# Exploring a minibinder against a Dyadobacter EthD domain-containing protein

The target, an EthD domain-containing protein from Dyadobacter: MFKITVIYPRTAEDDFNIGYYIDSHTPMIKELLGPYGLVKVDVEVGIAGAAPGSEPPYELICGIYFNDLVSLQTGMDAQGPTLIADVPNFTSVIPTMQISRVE

The starting minibinder, 89 residues long: SAKEKRLESIKKKIEDSKDEFQKVSSPPLSLIKAMEKIEKELDEYGKEAPPDSKEVKRLKARLSALISLAYLMSNPEVQELVKKEKENN

This is the structural model for those sequences.
């Protein structure tokens, strides 16, 4: 199993619209990637950092899971542009991304 | 001007990234096409908007996300693993 992890760092000046992400963007991920073998989508909303009283370093973390890497590549090439075009509707934060094998 | 230099730097980053993406065995063609569309939007939009405007920041975030995804899809280790999956299926 493989996943793409999308991480939105917490910044002092950005307003991240968590409601839009959950109510609009997440359903869009499921709808557009479902035909490409999407297994599941995890959405993690930051609530605490590891230091006493600290804020989370990440506003939101999204995991997008596929059974194989061919399906992940095909889905992202086909639907990645549309999904990324929605990012301006919820944030100006530059995300970081990685692909991982889920053991 | 500062606006022109910044716009030229963004365009160069897009062009350099596209060259890298086309060298792999399974290039991310739809992502490359989306970058070309953003480059055209920057030509029309970025010349008139302030560089620190919310609209420019949002366009930069969109572009950065596209480039990052294209780099992931073009990663040599990812490309090799995809090739092995196709050969085993």
């Amino acid at each position: 199993m493989f996943k793409i992890t999308v991480i939105y760092p917490r910044t002092a000046e950005d307003d991240f619209n968590i409601g839009y992400y959950i109510d609009s963007h997440t359903p869009m991920i499921k709808e557009l990637l479902g035909p490409y073998g999407l297994v599941k989508v995890d959405v993690e909303v930051g609530i605490a950092g590891a230091a006493p009283g600290s804020e989370p370093p990440y506003e939101l973390i999204c995991g997008i899971y596929f059974n194989d890497l061919v399906s992940l590549q095909t889905g992202m090439d086909a639907q990645g542009p549309t999904l990324i075009a929605d990012v301006p509707n919820f944030t100006s934060v530059i995300p970081t991304m990685q692909i991982s094998r889920v053991e | 001007s500062a606006k022109e230099k910044r716009l030229e730097s963004i365009k160069k980053k897009i062009e350099d990234s596209k060259d890298e993406f086309q060298k792999v065995s399974s290039p991310p063609l739809s992502l490359i096409k989306a970058m070309e569309k953003i480059e055209k939007e920057l030509d029309e939009y970025g010349k008139e908007a302030p560089p620190d405007s919310k609209e420019v920041k949002r366009l930069k975030a969109r572009l950065s996300a596209l480039i990052s995804l294209a780099y992931l899809m073009s990663n040599p280790e990812v490309q090799e693993l995809v090739k092995k999956e196709k050969e085993n299926n």

The site combines a helical stretch of the target, including L69, M76, D77, P81 and I84, with strand residues I4, M97 and I99 and nearby loops. It is largely nonpolar, with the target's acidic E13 and D15 at one edge. The binder lays helix 3 across it, flanked by helices 2 and 4.

All structures here are computed, and the effects on binding are estimates drawn from them that no experiment has checked. Each step mutates the incumbent, the best design so far, and is compared with it. Mutations always refer to the binder.

## 1. M73L

What does M73L do in helix 3, where methionine touches target L72, Q73 and I99?

Predicted affinity is higher, and this variant becomes the incumbent. Leucine rests against target M76 and D77 instead, while binder L31 gains a backbone hydrogen bond to target D77. The shorter, branched side chain may fit more snugly against the target helix.

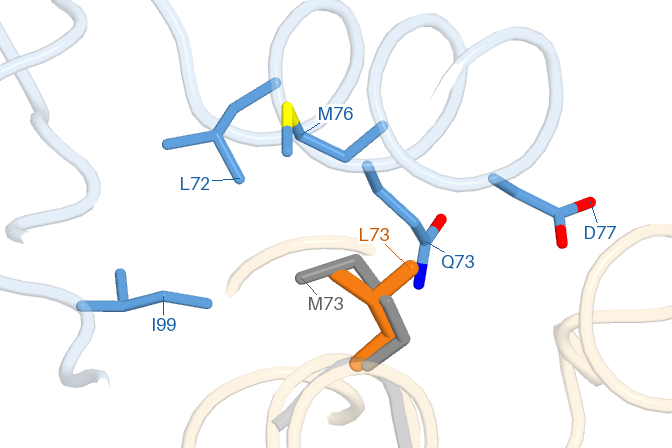
M73L beside target L72, Q73, M76, D77 and I99, with the old side chain gray, the new one orange and target residues blue. Only one of the repeated predictions is pictured each time, with dashes for its possible hydrogen bonds; only those that persist from model to model count as bonds in the text.

## 2. L69V, V78I and E85N

Binder L69 contacts target M76, I84 and M97, binder V78 meets target L69 and I99, and binder E85 hydrogen-bonds to the backbone of target L69 and V70. How do L69V, V78I and E85N fare together?

Predicted binding is greatly reduced. Valine keeps the same partners, but isoleucine loses target L69 and asparagine loses the backbone bonds. Glutamate's reach and charge probably suit the start of that target helix, though no mutation is isolated here.

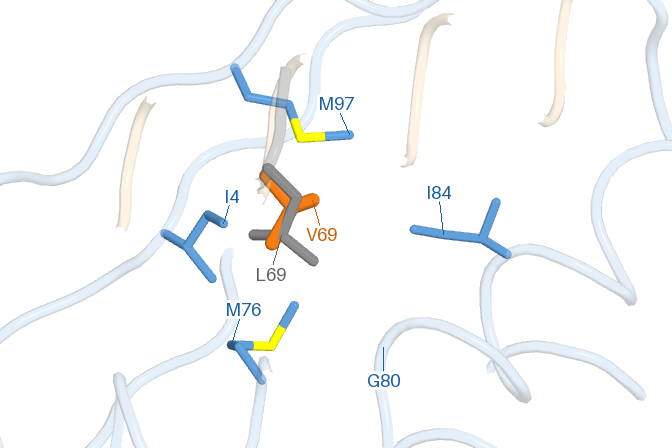
L69V among target I4, M76, G80, I84 and M97.

## 3. L29V, A65W and L73K

Binder L29 bonds to target D77 through its own backbone, binder A65 touches target I84, and binder L73 meets target M76 and D77. What follows from L29V, A65W and L73K?

Predicted affinity is much lower. Tryptophan reaches target V6, V87, P95 and M97, and lysine forms a salt bridge with target D77. However, the binder shifts and helix 2 loses its backbone bonds to that aspartate. The bulky ring may force the move.

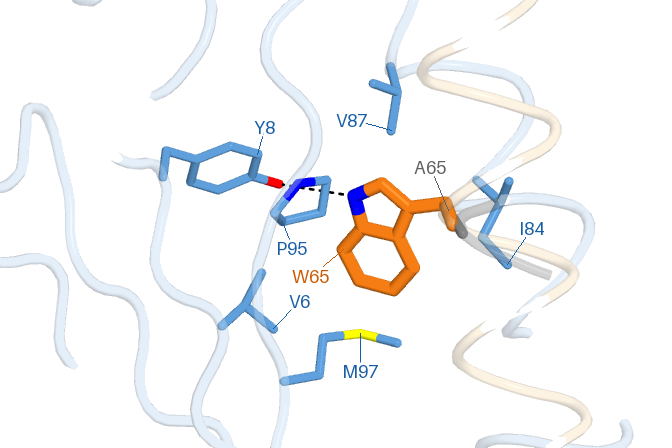
A65W with target V6, Y8, I84, V87, P95 and M97.

## 4. S53A

Does S53A matter, at a loop position with no lasting target contact?

Predicted binding is essentially unchanged, so the incumbent stays. Alanine also remains clear of the target. Binder K57 gains a salt bridge with target E13 while binder L66 loses target P81, among small changes that may offset each other.

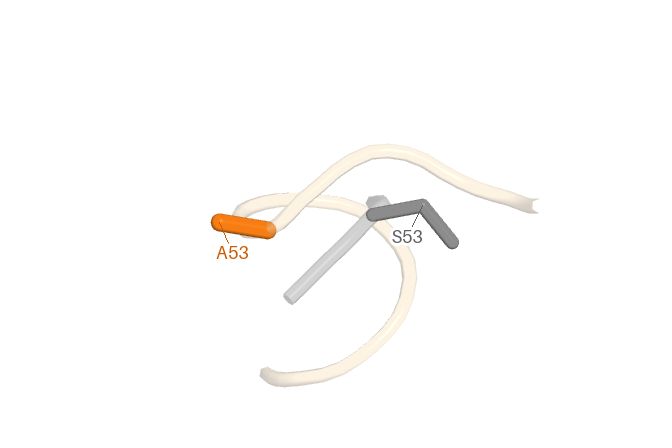
S53A, with no target residue near enough to draw.

## 5. P51E

What happens when P51E replaces a loop proline that lies off the interface?

Predicted affinity stays about level, and the mutation is not kept. Glutamate finds no partner on the target, which probably explains why the added charge and flexibility matter little.

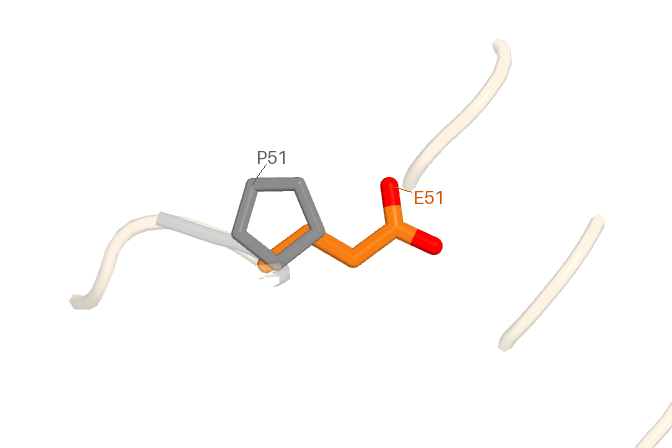
P51E, with no target residue in drawing range.

## 6. E80K

Binder E80, in helix 4, has no stable target partner. What does reversing its charge with E80K do?

The incumbent stands, with predicted binding about the same. Lysine makes no lasting contact either. A backbone hydrogen bond appears between binder L73 and target Q73, without evident benefit.

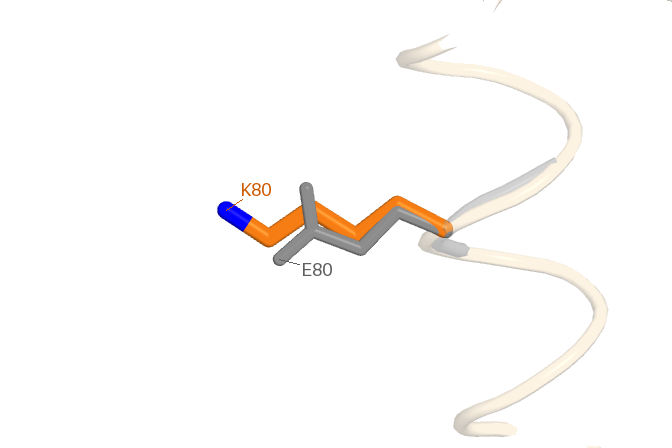
E80K, with no target residue close enough to show.

## 7. L29W

How does L29W affect a position whose backbone hydrogen-bonds to target D77?

Predicted affinity hardly moves, and leucine is retained. Tryptophan preserves the bond. Because that interaction uses the main chain, a larger side chain probably has little to add.

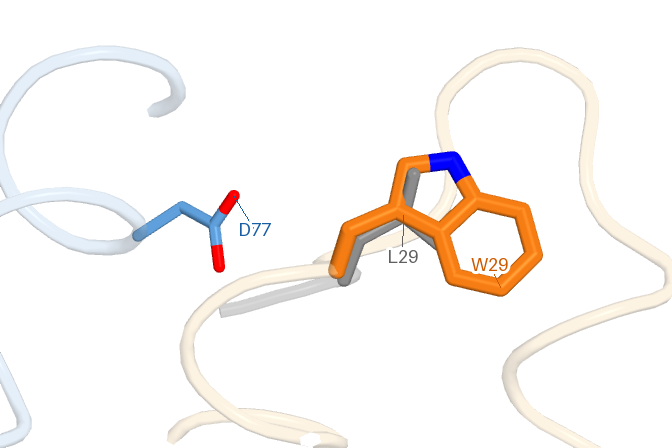
L29W next to target D77.

## 8. V82M

Binder V82 lies against target L69 and Q73. What comes of V82M?

Predicted binding is effectively unchanged, so valine stays. Methionine additionally reaches target V70, and binder S26 gains a backbone bond to target Q73. The position seems to have room for a longer nonpolar chain without needing one.

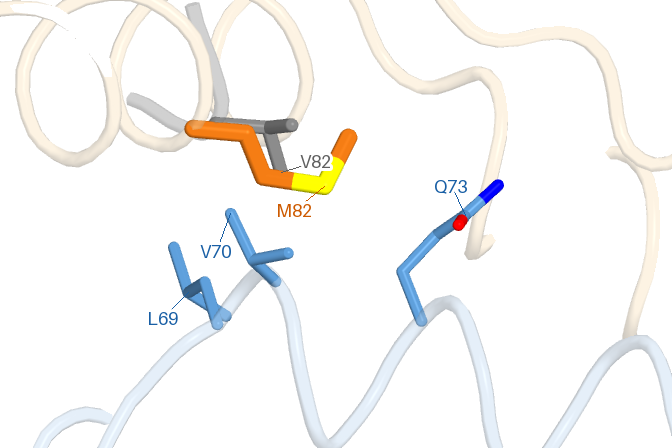
V82M beside target L69, V70 and Q73.

## 9. A61Y, S64L and L72Y

Target I94 is grazed by binder A61 and contacted by binder S64, while binder L72 nestles against target I4, M97, Q98 and I99. What is the effect of A61Y, S64L and L72Y?

The combination is predicted to weaken binding sharply. The binder cannot be placed reliably, so its new contacts are unknown. Each mutation adds bulk to the binding face of helix 3, making crowding a plausible cause.

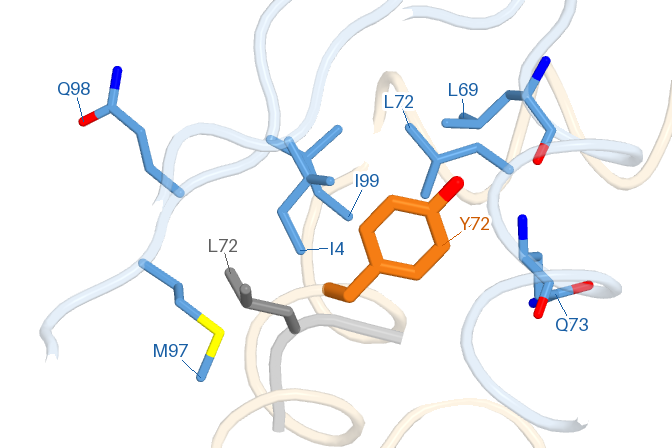
L72Y, laid onto the earlier design's pose, with target I4, L69, L72, Q73, M97, Q98 and I99.

## 10. P27I, L73G and E85R

Binder P27 brushes target D77, binder L73 covers target M76 and D77, and binder E85 bonds to the target backbone near the target's acidic D68. How does the design respond to P27I, L73G and E85R?

Predicted affinity is far lower, and no trustworthy arrangement of the complex emerges. Glycine removes a nonpolar side chain and may loosen the helix. Arginine could complement target D68, but its side chain cannot accept hydrogen bonds as glutamate does. Any of the mutations could contribute.

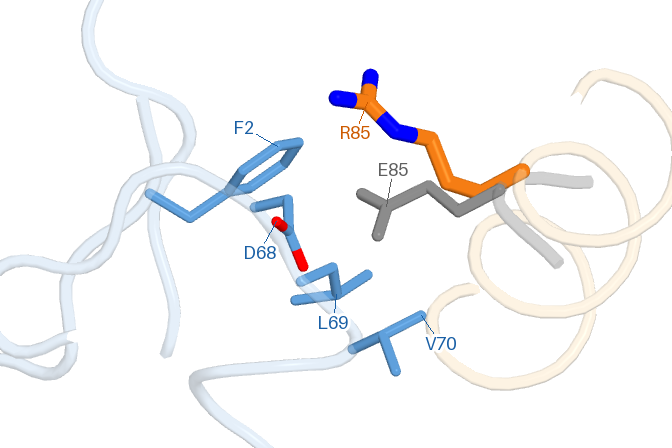
E85R with target F2, D68, L69 and V70.

## 11. L69M, L73F and E85D

Binder L69 and L73 share target M76, and binder E85 bonds to the backbone of target L69 and V70. What do L69M, L73F and E85D bring?

They are predicted to weaken binding considerably. Methionine keeps leucine's partners, and phenylalanine spreads over target L72, Q73, M76 and I99. Aspartate touches target V70 but lacks the backbone bonds. This suggests that charge alone is insufficient at binder position 85, although the other mutations may share the cost.

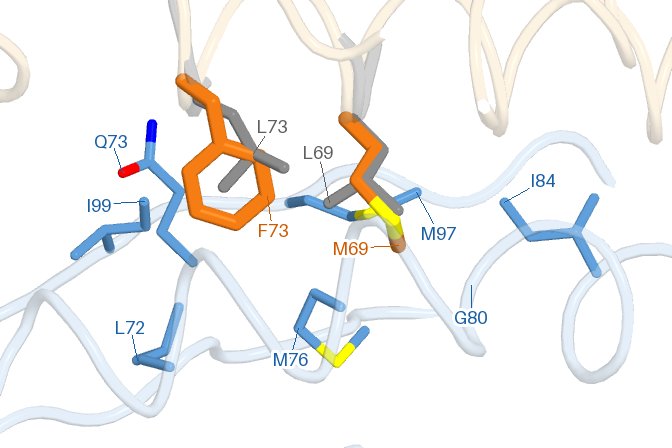
L69M and L73F amid target L72, Q73, M76, G80, I84, M97 and I99.

## 12. S30D, A65Y and L73R

Binder S30 and L73 both contact target D77, and binder A65 sits against target I84. Where do S30D, A65Y and L73R lead?

Predicted binding is strongly reduced. As in step 3, the new ring reaches toward target V6 and V87, the basic residue pairs with target D77, and the binder moves, breaking helix 2's backbone bonds. Bulk at binder position 65 is again a likely factor, and binder D30 may also repel target D77.

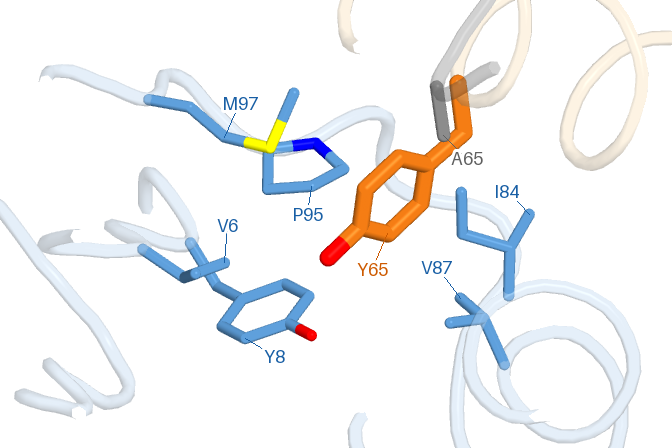
A65Y among target V6, Y8, I84, V87, P95 and M97.

## 13. R62F, A65W and V78W

Binder R62 touches target I84 and A85, binder A65 touches target I84, and binder V78 meets target L69 and I99. What if R62F, A65W and V78W make them all aromatic?

Predicted affinity is lower. Phenylalanine adds target P88, binder W65 reaches target V6 and Y8, and binder W78 hydrogen-bonds to target Q73. The binder shifts and loses backbone bonds to target D77. The added contacts apparently do not repay the cost of accommodating the rings.

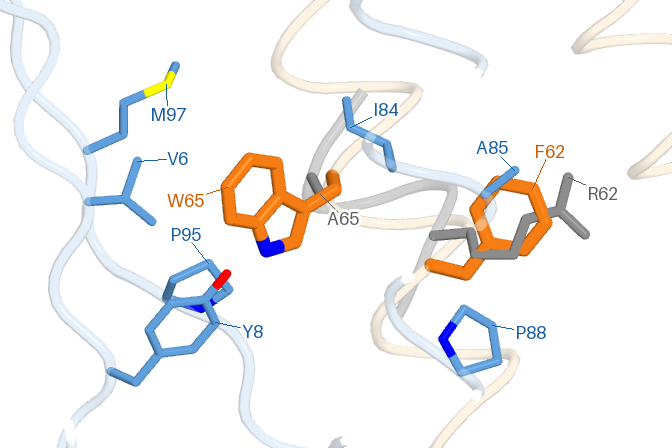
A65W and R62F with target V6, Y8, I84, A85, P88, P95 and M97.

## 14. K37A, A70G and E80K

What results from K37A, A70G and E80K, at helical positions that have no persistent target contact?

Predicted binding is improved, and all three pass into the new incumbent. None of the new residues engages the target, and binder L31 loses target G80, so the contacts do not explain the gain. E80K alone is neutral in step 6, which hints at the other mutations or the combination.

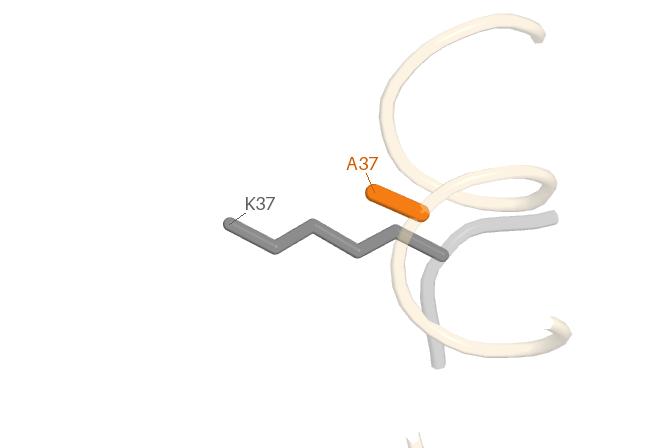
K37A, with no target residue near enough to appear.

## 15. P28S, L66R and S68M

Binder P28 and S68 only skim target D77 and M97, respectively, while binder L66 leans on target P81 and I84. How do P28S, L66R and S68M compare?

Predicted affinity is about the same, and the incumbent holds. Serine makes no lasting contact and arginine merely grazes target I84, but methionine lies along target P95, T96 and M97. The binder shifts, trading helix 2 bonds to target D77 for helix 1 contacts around target P81. Gains and losses may cancel.

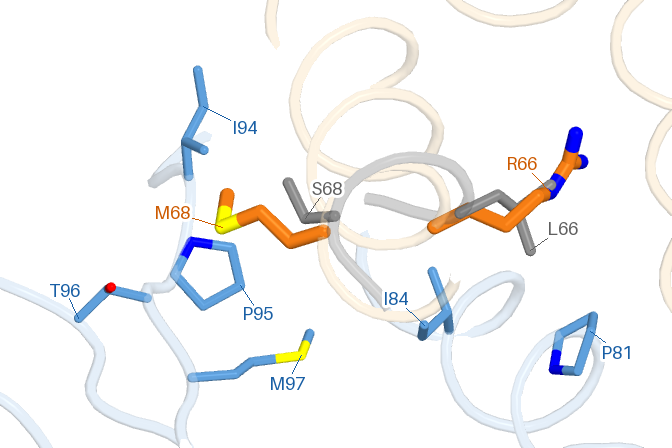
S68M and L66R beside target P81, I84, I94, P95, T96 and M97.

## 16. P27Y

What does P27Y do to a loop proline in faint contact with target D77?

It is predicted to weaken binding substantially. Tyrosine finds no stable partner, and binder L29 and S30 lose their backbone bonds to target D77. Proline's rigidity may help shape this loop. The same bonds disappear in step 15 without a net penalty, so their loss is at most a partial explanation.

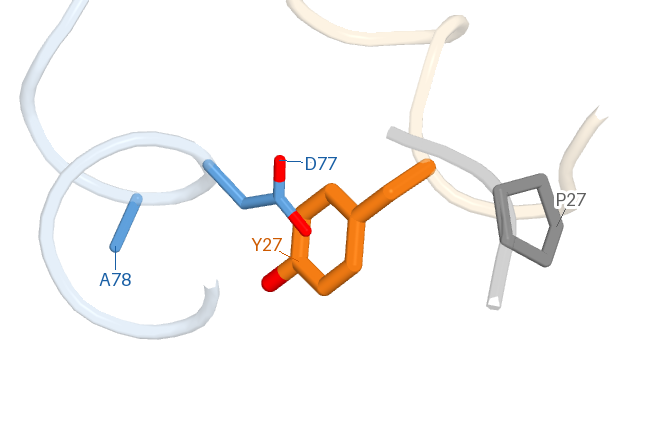
P27Y near target D77 and A78.

## 17. Y45F

Binder Y45, in helix 2, lies off the interface. What happens when Y45F removes its hydroxyl?

Predicted affinity is higher, making this the incumbent. Phenylalanine also stays off the target, yet binder K18 gains target P81, T82 and A85 as binder L29 and S30 release target D77. Altered packing within the binder may bring helix 1 toward the site, though the contacts do not show how.

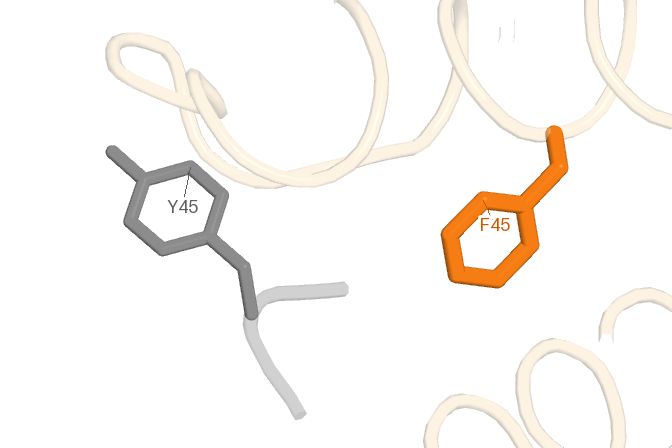
Y45F, with the old binder laid onto the new pose and no target residue close enough to draw.

## 18. F21M, R58Q and S64R

Binder F21 touches target P81, binder S64 touches target I94, and binder R58 forms a salt bridge with target D15 while contacting target P88, T91 and S92. What do F21M, R58Q and S64R change?

Predicted binding is reduced, so the incumbent remains. Methionine and the new arginine keep their predecessors' partners. Glutamine retains a hydrogen bond to the backbone of target P88, but target D15 loses its salt bridges to binder positions 58 and 54. Lost charge pairing is a plausible cause, though R58Q is not tested alone.

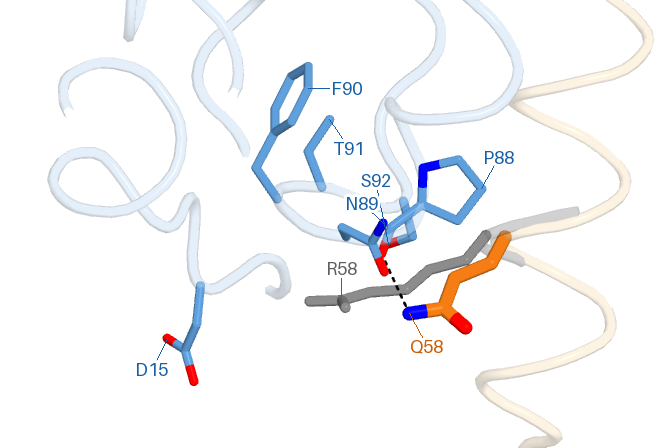
R58Q with target D15, P88, N89, F90, T91 and S92.

## What does this target want from a binder?

The best design comes from step 17 and carries K37A, Y45F, A70G, M73L and E80K. Its predicted affinity is much higher than the starting design's, and its interface is modeled with confidence.

Its sequence: SAKEKRLESIKKKIEDSKDEFQKVSSPPLSLIKAMEAIEKELDEFGKEAPPDSKEVKRLKARLSALISLGYLLSNPEVQKLVKKEKENN

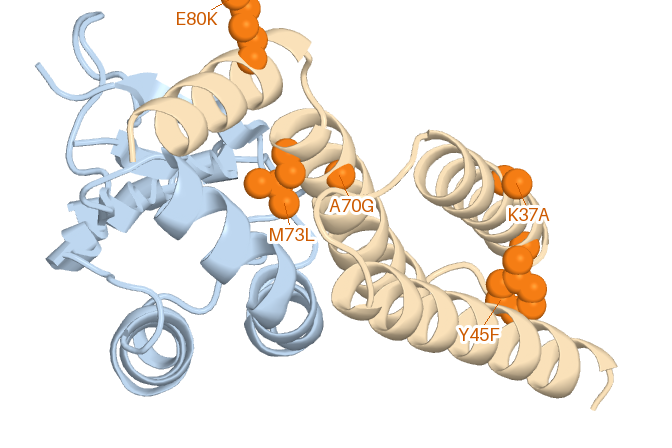
The final complex, with the target pale blue, the binder pale orange and side chains that differ from the start as orange spheres.

The predictions favor a nonpolar face of moderate bulk on helix 3. Binder L66, L69 and L73 cover the target surface around M76, P81 and I84, while binder L72 meets the target strands. Leucine is preferred to methionine at binder position 73, and a small alanine appears to suit position 65.

At the edges, they appear to favor glutamate at binder position 85, long enough to reach the backbone of target L69 and V70, and basic residues at binder positions 54, 57 and 58, facing target E13 and D15. Binder K18, F21 and Q22 gather around target P81, and target D77 takes a backbone bond from binder S26 in place of helix 2. Positions off the interface also deserve attention, as Y45F shows.

The predictions argue against tyrosine at binder position 27. On the less direct evidence of combined mutations, they also discourage large rings at binder position 65, added bulk across 61, 64 and 72, charged residues or glycine at 73, and replacing binder E85 or R58. Extra contacts alone do not ensure higher predicted affinity.